User: The target is DUF7344 domain-containing protein from Haladaptatus halobius.
Target sequence: MDDKHLEPNDISIDTLITVLSNEHRRIILAYLLQENDPALLEELIDCIVREFQPDGEVRQNELRTFTALKLQHVHLPLMDDVGIIEYDTGLKTVEGMDAIELAKPYLEFVRQNNSK
Starting antibody, heavy-chain variable domain (HC) and light-chain variable domain (LC), each numbered sequentially: VH: QVQLQESGPGLVKPSETLSLTCTVSGGSVSEVFHRWGWIRQPPGKGLEWIGSINHRGKTYYNPSLKSRVTISVDTSKNQFSLKMNSMTAADTAVYYCARVNLNDDIFSGGGDDDYFDYWGQGTLVTVSS VL: QSALTQPPSVSGAPGQRVAISCTGSSANDLSINLVHWYQQLPRTAPKLLIYGNSNRASGVPDRFSGSQSGTSASLVITGLQPEDEADYFCQSYKDGATQEVFGTGTKVTVL

Structure prediction before any mutation:
């Protein structure tokens, strides 16, 4: 018997890999895990833009606008649908769910090996 | 490969409730990386997003329609549905169901964007007294 | 109610190039920084053509291309063919909301 029943809050390894395959989603999860949970949407945007901030105000504004759209319509919806976070679109808040702990070992591995 | 099919009445009287169902084949309404949406198109006009629902039953509505729209999912029948109350002549349109792709996994080849990748053929709903 | 603005129609002869613009509105909080395009052949449902500003959906010929700059996005069809005669819609989002927004649509006529 190798049949495994997944509980409603369980995340399969394939789903977790998909979540972790995007750098912005990894930044979001790491931010929440660093005792920044819950977080405001604006905090998450700032965190990502700081990591990828280009020279010049025009590029910074375009980057921030693009990042905000991606978070609101792609990344946060995907992670909320998976159940690793809770995204409240009305309050613009993001809360880590219990399953966020599944990401921790992988995020630590990336940090320790991020000399590339 | 994934196919969506709308079903429901083509004629609705003013003030009545529209009820449409979308049947999914070749895929599942329980898929984690997809949402299921409703879009309408008045004759000769553009497309208007009505709302979407995810596999857990969480709903997302166009604010202008939210007060009279309900979207639901029935996983046992692999279907999702639209109810719209208080129909008027302005609601005459072709109604489409569509799949929203959220998956940007490198293995799936999808983009890192929320877009409507599969559509039903559409069903014309006329509101007439 | 709010819609992205597109020209009502454009036309070209077979083999020519046509371009369709899609513009946002700061007054209505309509961003054009992330745009998708759909083709709607006569009496059919829309079909995804371009996503993420410039990526072609599976099976879309390379004569279709998308780009975005400033407050405008563009769909370009080169080598125009009779089967390209259709309505084309852009799609983006309202800033600060979870609202998906479509363009007003452009009819492409092949002369």
């Amino acid at each position: 018997m190798d049949d495994k029943h997944l509980e409603p809050n369980d995340i399969s390894i394939d789903t977790l890999i998909t979540v972790l395959s995007n750098e912005h989603r990894r930044i979001i999860l790491a931010y929440l895990l660093q005792e920044n949970d819950p977080a405001l949407l604006e905090e998450l945007i700032d965190c990502i833009v700081r990591e990828f901030q280009p020279d010049g105000e025009v590029r910074q504004n375009e980057l921030r606008t693009f990042t905000a759209l991606k978070l609101q319509h792609v990344h946060l919806p995907l992670m909320d649908d998976v159940g690793i976070i809770e995204y409240d679109t009305g309050l613009k808040t993001v809360e880590g769910m219990d399953a966020i702990e599944l990401a921790k070992p992988y995020l630590e591995f990336v940090r320790q090996n991020n000399s590339k | 490969q994934v196919q969506l099919q709308e079903s429901g009445p083509g004629l609705v009287k003013p003030s009545e409730t529209l009820s449409l169902t979308c049947t999914v084949s070749g895929g599942s309404v329980s898929e984690v990386f997809h949402r299921w949406g409703w879009i309408r198109q008045p004759p000769g006009k553009g497309l208007e997003w009505i709302g979407s629902i995810n596999h857990r039953g969480k709903t997302y509505y166009n604010p202008s329609l939210k007060s009279r729209v309900t979207i639901s999912v029935d996983t046992s029948k692999n279907q999702f549905s639209l109810k719209m109350n208080s129909m008027t002549a302005a609601d005459t349109a072709v109604y489409y169901c569509a799949r929203v792709n959220l998956n940007d996994d490198i293995f799936s080849g999808g983009g890192d964007d929320d877009y409507f990748d599969y559509w039903g053929q559409g069903t014309l709903v006329t509101v007439s007294s | 109610q709010s819609a992205l603005t597109q020209p009502p129609s454009v036309s070209g002869a077979p083999g020519q190039r046509v371009a369709i613009s899609c513009t946002g509105s700061s007054a209505n909080d309509l961003s054009i920084n992330l745009v998708h395009w759909y083709q709607q052949l006569p009496r059919t449902a829309p079909k995804l053509l371009i996503y993420g500003n410039s990526n072609r959906a599976s099976g879309v010929p390379d004569r279709f291309s998308g780009s975005q700059s400033g407050t405008s996005a563009s769909l370009v069809i080169t080598g125009l063919q009779p089967e390209d005669e259709a309505d084309y819609f852009c799609q983006s989002y309202k800033d600060g909301a979870t609202q998906e927004v479509f363009g007003t649509g452009t009819k492409v006529t092949v002369l």
Every structure and outcome discussed here is computed by a model; none is a laboratory measurement.
Is the HC Val32Lys/Asp105Ile candidate a poorer binder of the target than the parent sequence?

Model: Yes, it is predicted to be poorer, so the parent sequence stays. HC Val32, in CDR-H1, packs against the target's Val82. Lys32 makes only slight contact with the target's Asp10, Thr15 and Val82, and HC Arg56 loses its salt bridge to the target's Asp80. HC position 105 has no steady contact before or after. A charged lysine probably suits the greasy Val82 less well than valine does.

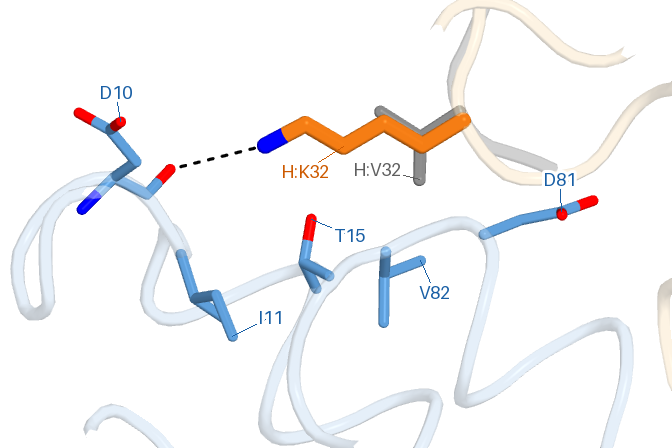
HC Val32Lys beside the target's Asp10, Ile11, Thr15, Asp81 and Val82, with the old side chain gray, the new one orange and the target's residues blue. Here and below, any dashes link polar atoms that lie close in one sampled model; the description keeps to bonds found in a majority of the models.

User: Does HC Phe107Ile/LC Thr98Met weaken or strengthen the association with the target?

Model: Neither, by prediction; the parent sequence is kept. In CDR-L3, LC Met98 still packs on the target's Thr89 and adds Pro77. In CDR-H3, HC Phe107 only grazes the target's Ile17, and Ile107 loses even that. Both mutations sit at contacts that seem to matter little here.

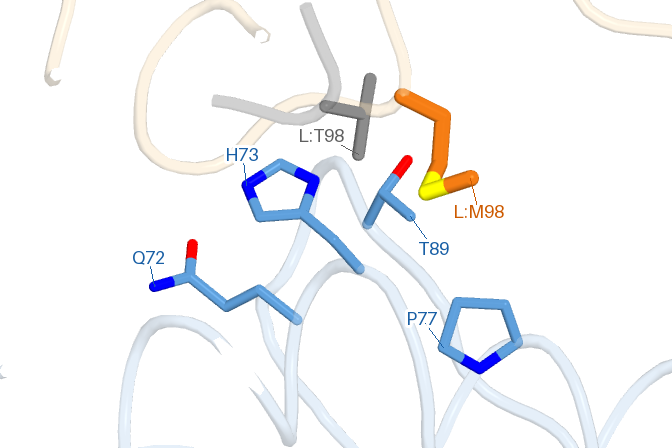
LC Thr98Met with the target's Gln72, His73, Pro77 and Thr89.

User: Is binding better after HC Asn54Asp/LC Gly96Asn, or not?

Model: Not better: it is predicted to be far worse, and the parent sequence stands. HC Asn54, in CDR-H2, hydrogen-bonds to the target's Asp81 and packs on it. LC Gly96, in CDR-L3, lightly touches the target's Gln72 and Lys92. The model finds no reliable placement for the candidate, so there are no new contacts to read. One likely problem is that Asp54 brings a negative charge towards an already acidic patch, though the LC mutation could share the blame.

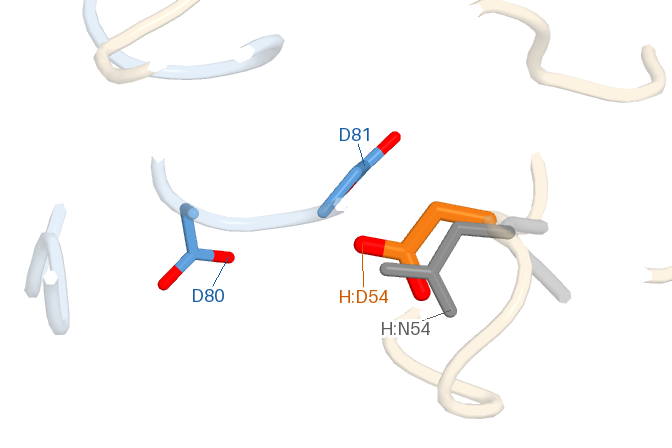
HC Asn54Asp laid onto the earlier design's pose, with the target's Asp80 and Asp81.

User: Is the HC Arg35Leu/Phe107Ile candidate a poorer binder than the parent sequence?

Model: No, it is predicted to be a far better one, and it becomes the new parent sequence. That is surprising, because HC Arg35, in CDR-H1, gives up a salt bridge to the target's Asp81, and Leu35 has no steady contact. Ile107 has none either. Elsewhere, HC Phe33 gains a backbone hydrogen bond to the target's Asp81, HC Arg56 a salt bridge to Glu86 and HC Tyr60 packing on Pro77. HC Asn54 loses its hydrogen bond to Asp81, and HC Lys58 its salt bridge to Asp80. These exchanges don't fully explain so large a gain.

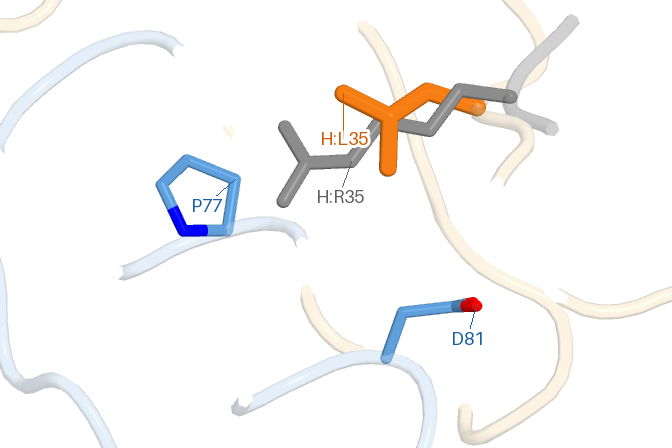
HC Arg35Leu with the target's Pro77 and Asp81.

User: Does HC Ile107Phe/Asp114Ser weaken or strengthen the association?

Model: It is predicted to strengthen it, and both mutations are carried forward, which restores the original Phe107. That residue still has no steady contact. HC Asp114, in CDR-H3, packs on the target's His73, while the side chain of Ser114 hydrogen-bonds to His73's backbone. A small, uncharged polar group may fit better here, but the pair was changed together.

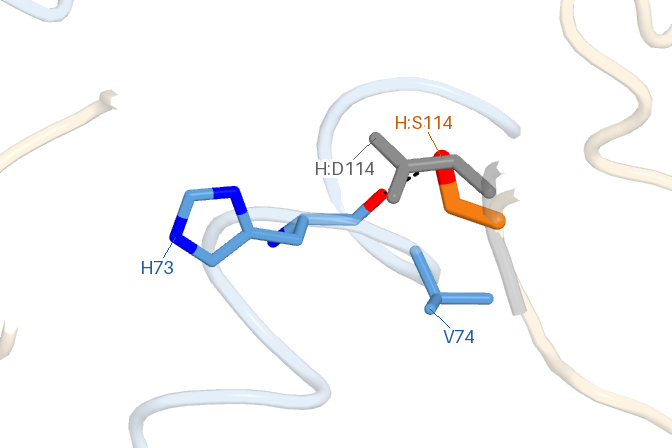
HC Asp114Ser with the target's His73 and Val74.

User: Is binding better after HC His55Leu/Tyr60Val, or not?

Model: Not better; it is predicted to be worse, so the parent sequence remains. Both positions are in CDR-H2. His55 hydrogen-bonds to the target's Asp81 and packs on it, while Leu55 only grazes it. Tyr60 packs on the target's Pro77, Tyr87 and Thr89, while Val60 just brushes Thr89. HC Lys58 gains a salt bridge to Glu86, evidently without making up the difference. Valine is probably too small to replace tyrosine's broad contact.

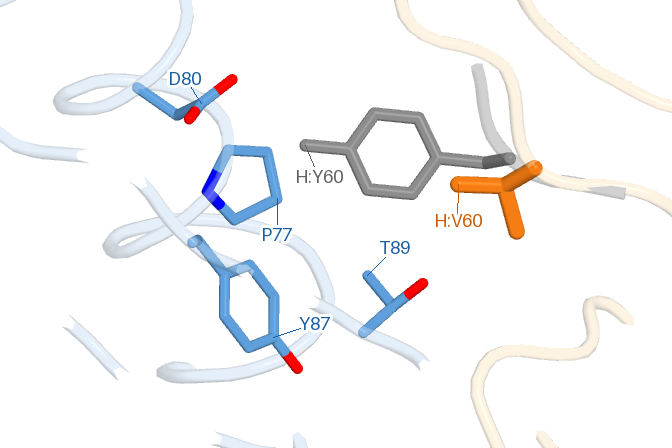
HC Tyr60Val with the target's Pro77, Asp80, Tyr87 and Thr89.

User: Is the HC Phe33Leu/LC Ser31Gly candidate a poorer binder than the parent sequence?

Model: Yes, poorer by prediction, and the parent sequence is unchanged. HC Phe33, in CDR-H1, packs on the target's Thr15, Thr18, Leu78 and Val82. Leu33 keeps all but Thr15, along with the backbone hydrogen bond to Asp81. LC Ser31, in CDR-L1, has only a light contact with the target's Leu69, which Gly31 loses. Leucine's smaller, non-aromatic side chain probably fills the site less completely.

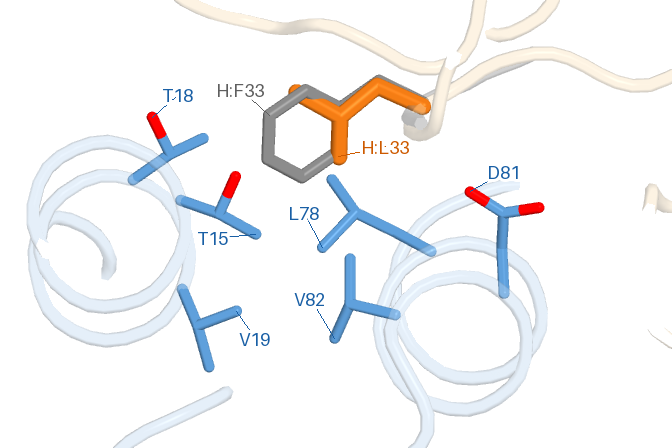
HC Phe33Leu with the target's Thr15, Thr18, Val19, Leu78, Asp81 and Val82.

User: Does HC Val32Pro/Leu102Phe weaken or strengthen the association?

Model: The prediction is that it strengthens it, making this the new parent sequence. In CDR-H3, HC Leu102 packs on the target's Pro77 and Leu78; Phe102 keeps both and adds Val74. The backbones of HC Gly110 and Gly111 also gain hydrogen bonds, Gly110 to the target's Ser21 and Arg25, Gly111 to Arg25. Pro32, by contrast, only skims the target, losing the packing on Val82. The larger aromatic ring at 102 is a plausible source of the gain, though not an isolated one.

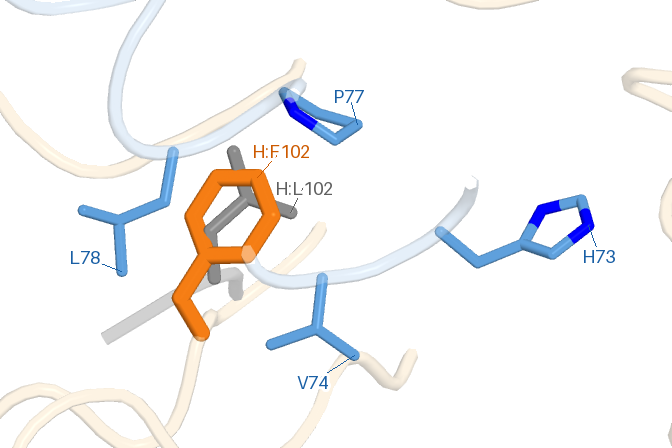
HC Leu102Phe with the target's His73, Val74, Pro77 and Leu78.

User: Is binding better after HC His34Asn/LC Tyr93Leu, or not?

Model: Not better: far worse, according to the prediction, and the parent sequence holds. HC His34, in CDR-H1, barely meets the target's Asp81, whereas LC Tyr93, in CDR-L3, packs on Leu69 and His73. The candidate has no dependable modelled placement. Losing tyrosine's aromatic ring may be the costlier change, but that is unproven.

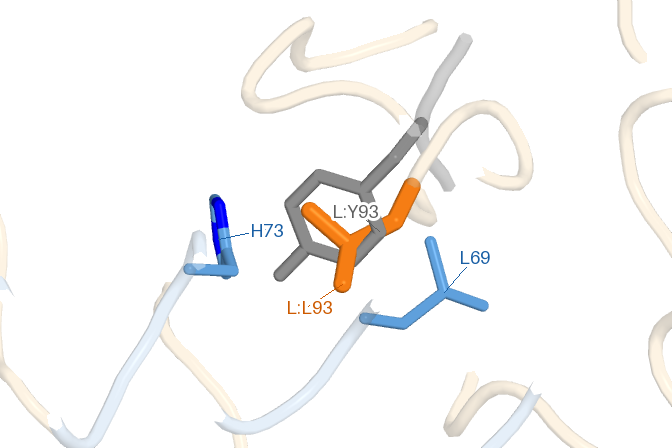
LC Tyr93Leu with the target's Leu69 and His73.

User: Is the HC Phe33Met/Ser114Glu candidate a poorer binder than the parent sequence?

Model: Yes, a far poorer one by prediction, so neither mutation is kept. Phe33 now packs on the target's Thr15, Thr18, Val19, Leu78 and Val82. Ser114 hydrogen-bonds to the backbone of His73 and packs on Val74. The model cannot place the candidate with confidence. Methionine lacks the aromatic ring and glutamate adds bulk and charge, so either could be at fault.

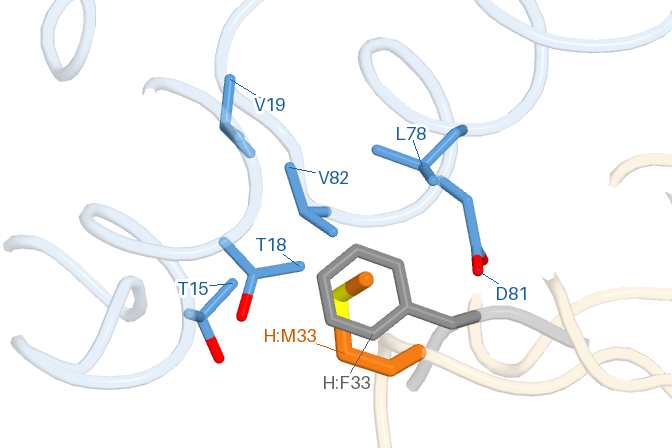
HC Phe33Met with the target's Thr15, Thr18, Val19, Leu78, Asp81 and Val82.

User: Does HC Ser114Tyr/LC Ala97Pro weaken or strengthen the association?

Model: It is predicted to weaken it greatly, and the parent sequence stays. HC Tyr114 packs on the target's His73 and Val74 but loses serine's hydrogen bond to the His73 backbone. In CDR-L3, LC Ala97 has a backbone hydrogen bond to His73, and Pro97 has no steady contact. Nearby, LC Gly96 loses its backbone hydrogen bond to the target's Lys92, and LC Thr98 its packing on Thr89. Proline's restricted backbone probably contributes.

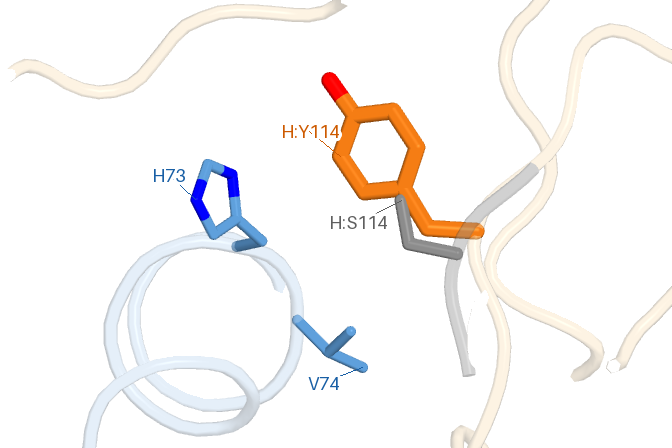
HC Ser114Tyr with the target's His73 and Val74.

User: Is binding better after HC Lys58Met/LC Ser31Tyr, or not?

Model: Not better; the prediction is far worse, and the parent sequence is retained. HC Lys58, in CDR-H2, forms a salt bridge to the target's Glu86, and its side chain hydrogen-bonds to the backbone of Tyr87. LC Ser31 makes only light contact with Thr65 and Leu69. No trustworthy placement emerges for the candidate. Uncharged methionine cannot form that salt bridge, which is a likely part of the loss.

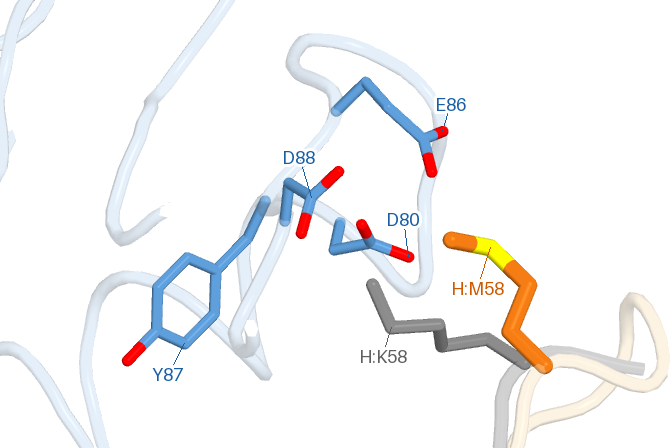
HC Lys58Met laid onto the earlier design's pose, with the target's Asp80, Glu86, Tyr87 and Asp88.

User: Is the HC Phe102Trp/LC Gly96Asp candidate a poorer binder than the parent sequence?

Model: Yes, far poorer by prediction, so the parent sequence is kept. HC Trp102 still packs on the target's Pro77 and Leu78, adds Asp81 and hydrogen-bonds to the backbone of Val74, but no longer packs on Val74. LC Asp96 loses glycine's backbone hydrogen bond to Lys92. HC Asn54 also loses its hydrogen bond to Asp80 and its packing on Asp81. Tryptophan's extra size may disturb the fit, but the two mutations can't be separated.

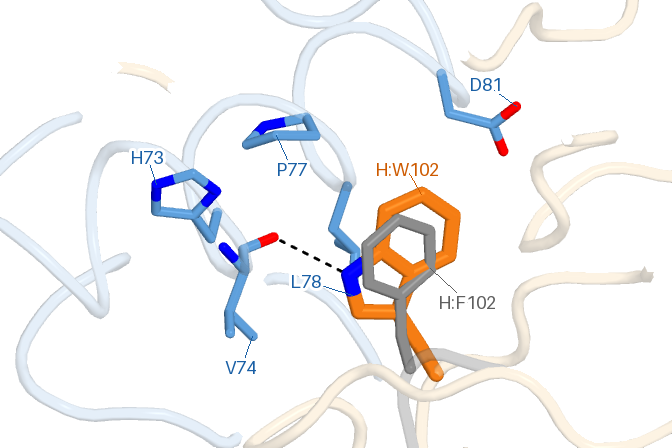
HC Phe102Trp with the target's His73, Val74, Pro77, Leu78 and Asp81.

User: Does HC Gly111Lys/LC Asp95Ser weaken or strengthen the association?

Model: It weakens it greatly, by prediction, and the parent sequence stands. HC Gly111, in CDR-H3, loses its backbone hydrogen bond to the target's Arg25, and Lys111 only approaches Lys70, a residue of like charge. HC Gly110 loses its backbone hydrogen bonds to Ser21 and Arg25. A new salt bridge from HC Asp104 to Arg25 doesn't compensate. LC position 95 has only light contacts either way. Lysine's bulk and charge probably suit this spot badly.

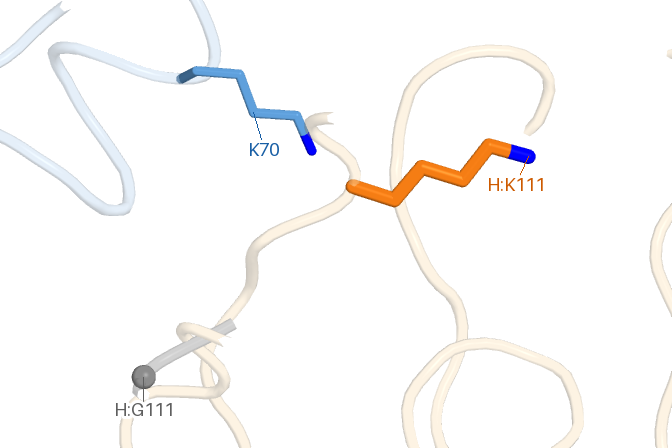
HC Gly111Lys with the target's Lys70, the old binder laid onto the new pose.

User: Is binding better after HC Gly110Tyr/LC Leu34Asp, or not?

Model: Not better. It is predicted to be far worse, and the parent sequence remains. The modelled binder shifts on the target. HC Tyr110 loses glycine's backbone hydrogen bonds to Ser21 and Arg25 and only brushes Phe52. In CDR-L1, LC Leu34 packs on the target's Phe66, Leu69 and Lys70, while Asp34 has no steady contact. A charged aspartate is a poor substitute for leucine beside Phe66 and Leu69, though Tyr110 may do equal harm.

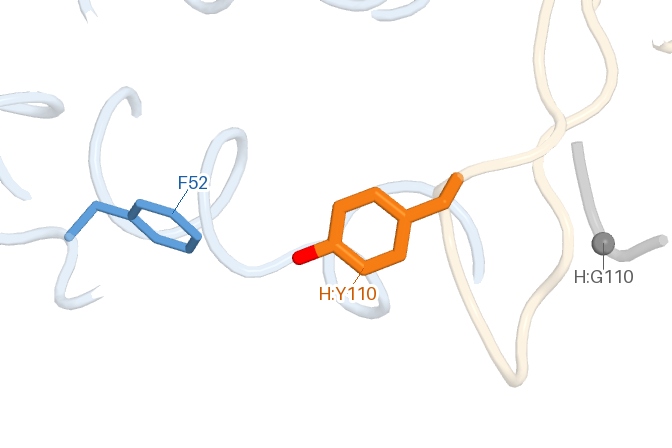
HC Gly110Tyr with the target's Phe52, the old binder laid onto the new pose.

User: Is the HC Arg56Met/LC Asn53Asp candidate a poorer binder than the parent sequence?

Model: Yes, the prediction makes it far poorer, and the parent sequence is unchanged. HC Arg56, in CDR-H2, forms salt bridges to the target's Asp80 and Glu86, and its side chain hydrogen-bonds to the Asp80 backbone. LC Asn53, in CDR-L2, has no steady contact. The candidate's placement is unreliable. Methionine has no charge to offer those acids, which probably matters.

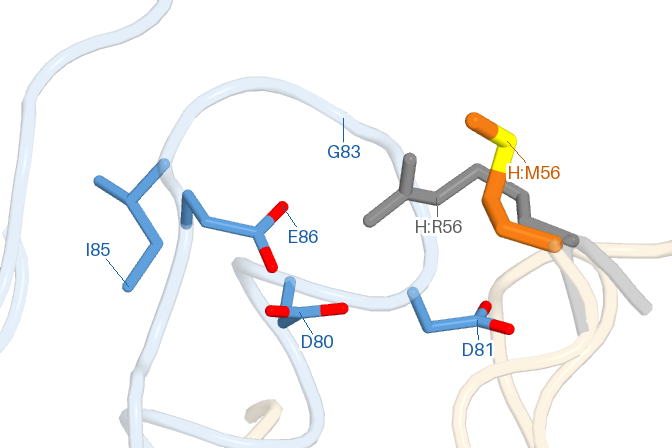
HC Arg56Met laid onto the earlier design's pose, with the target's Asp80, Asp81, Gly83, Ile85 and Glu86.

User: Does HC His55Val/LC Ala97Gly weaken or strengthen the association?

Model: It is predicted to do neither, and the parent sequence stays. HC Val55 loses histidine's hydrogen bond to the Asp81 backbone and only grazes that residue. LC Gly97 keeps the backbone hydrogen bond to the target's His73 and adds one to Gln72. The two effects may offset each other, or both may be small.

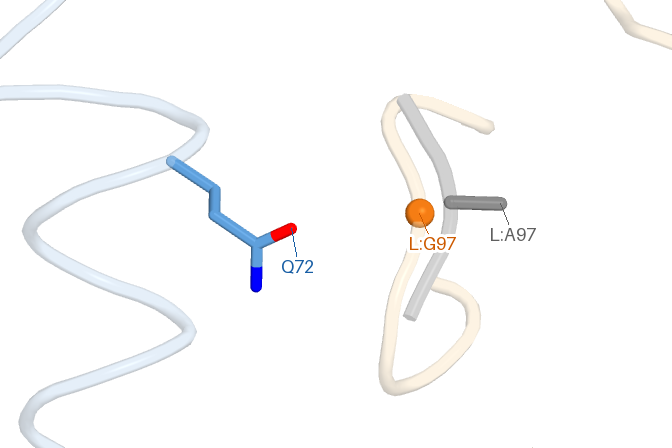
LC Ala97Gly with the target's Gln72.

User: Which sequence stands as the best overall?

Model: The HC Val32Pro/Leu102Phe candidate, which also carries Arg35Leu and Asp114Ser from earlier. It is predicted to bind far better than the starting antibody.
Best sequence: VH: QVQLQESGPGLVKPSETLSLTCTVSGGSVSEPFHLWGWIRQPPGKGLEWIGSINHRGKTYYNPSLKSRVTISVDTSKNQFSLKMNSMTAADTAVYYCARVNFNDDIFSGGGDDSYFDYWGQGTLVTVSS VL: QSALTQPPSVSGAPGQRVAISCTGSSANDLSINLVHWYQQLPRTAPKLLIYGNSNRASGVPDRFSGSQSGTSASLVITGLQPEDEADYFCQSYKDGATQEVFGTGTKVTVL

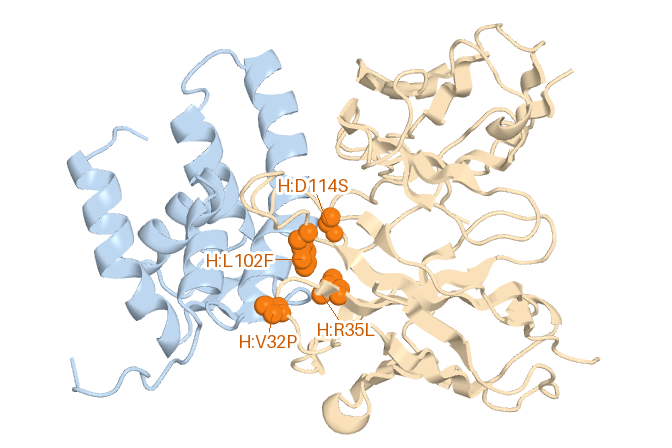
The whole final complex, with the target pale blue, the binder pale orange and the side chains that differ from the start shown as orange spheres.

User: What does this target want from a binder?

Model: The predictions favor an aromatic, greasy centre. HC Phe33 covers the target's Thr15, Thr18, Val19, Leu78 and Val82, and candidates with leucine or methionine there fare worse. HC Phe102 covers Val74, Pro77 and Leu78; it arrives with a gain over leucine, while the tryptophan candidate falls far behind.

Beside that centre, the acidic Asp80 and Glu86 call for positive charge at HC 56 and 58, and HC 54 is better as asparagine than aspartate. Positive charge doesn't help everywhere: Lys32 comes with a loss, and replacing Arg35 with leucine accompanies the largest gain.

Near His73, HC 114 favors small, polar serine over aspartate, glutamate or tyrosine. HC Gly110 and Gly111 are best left as glycine, since their backbones reach Ser21 and Arg25. On the light chain, the predictions favor Leu34 against Phe66 and Leu69, Tyr93 against Leu69 and His73, and glycine at 96. Position 97 needs its backbone hydrogen bond, so alanine or glycine serves and proline is best avoided.

HC 55 and 107 and LC 98 look more tolerant. Nearly all these mutations were tested in pairs, so each lesson about a single position is a lead, not a settled rule.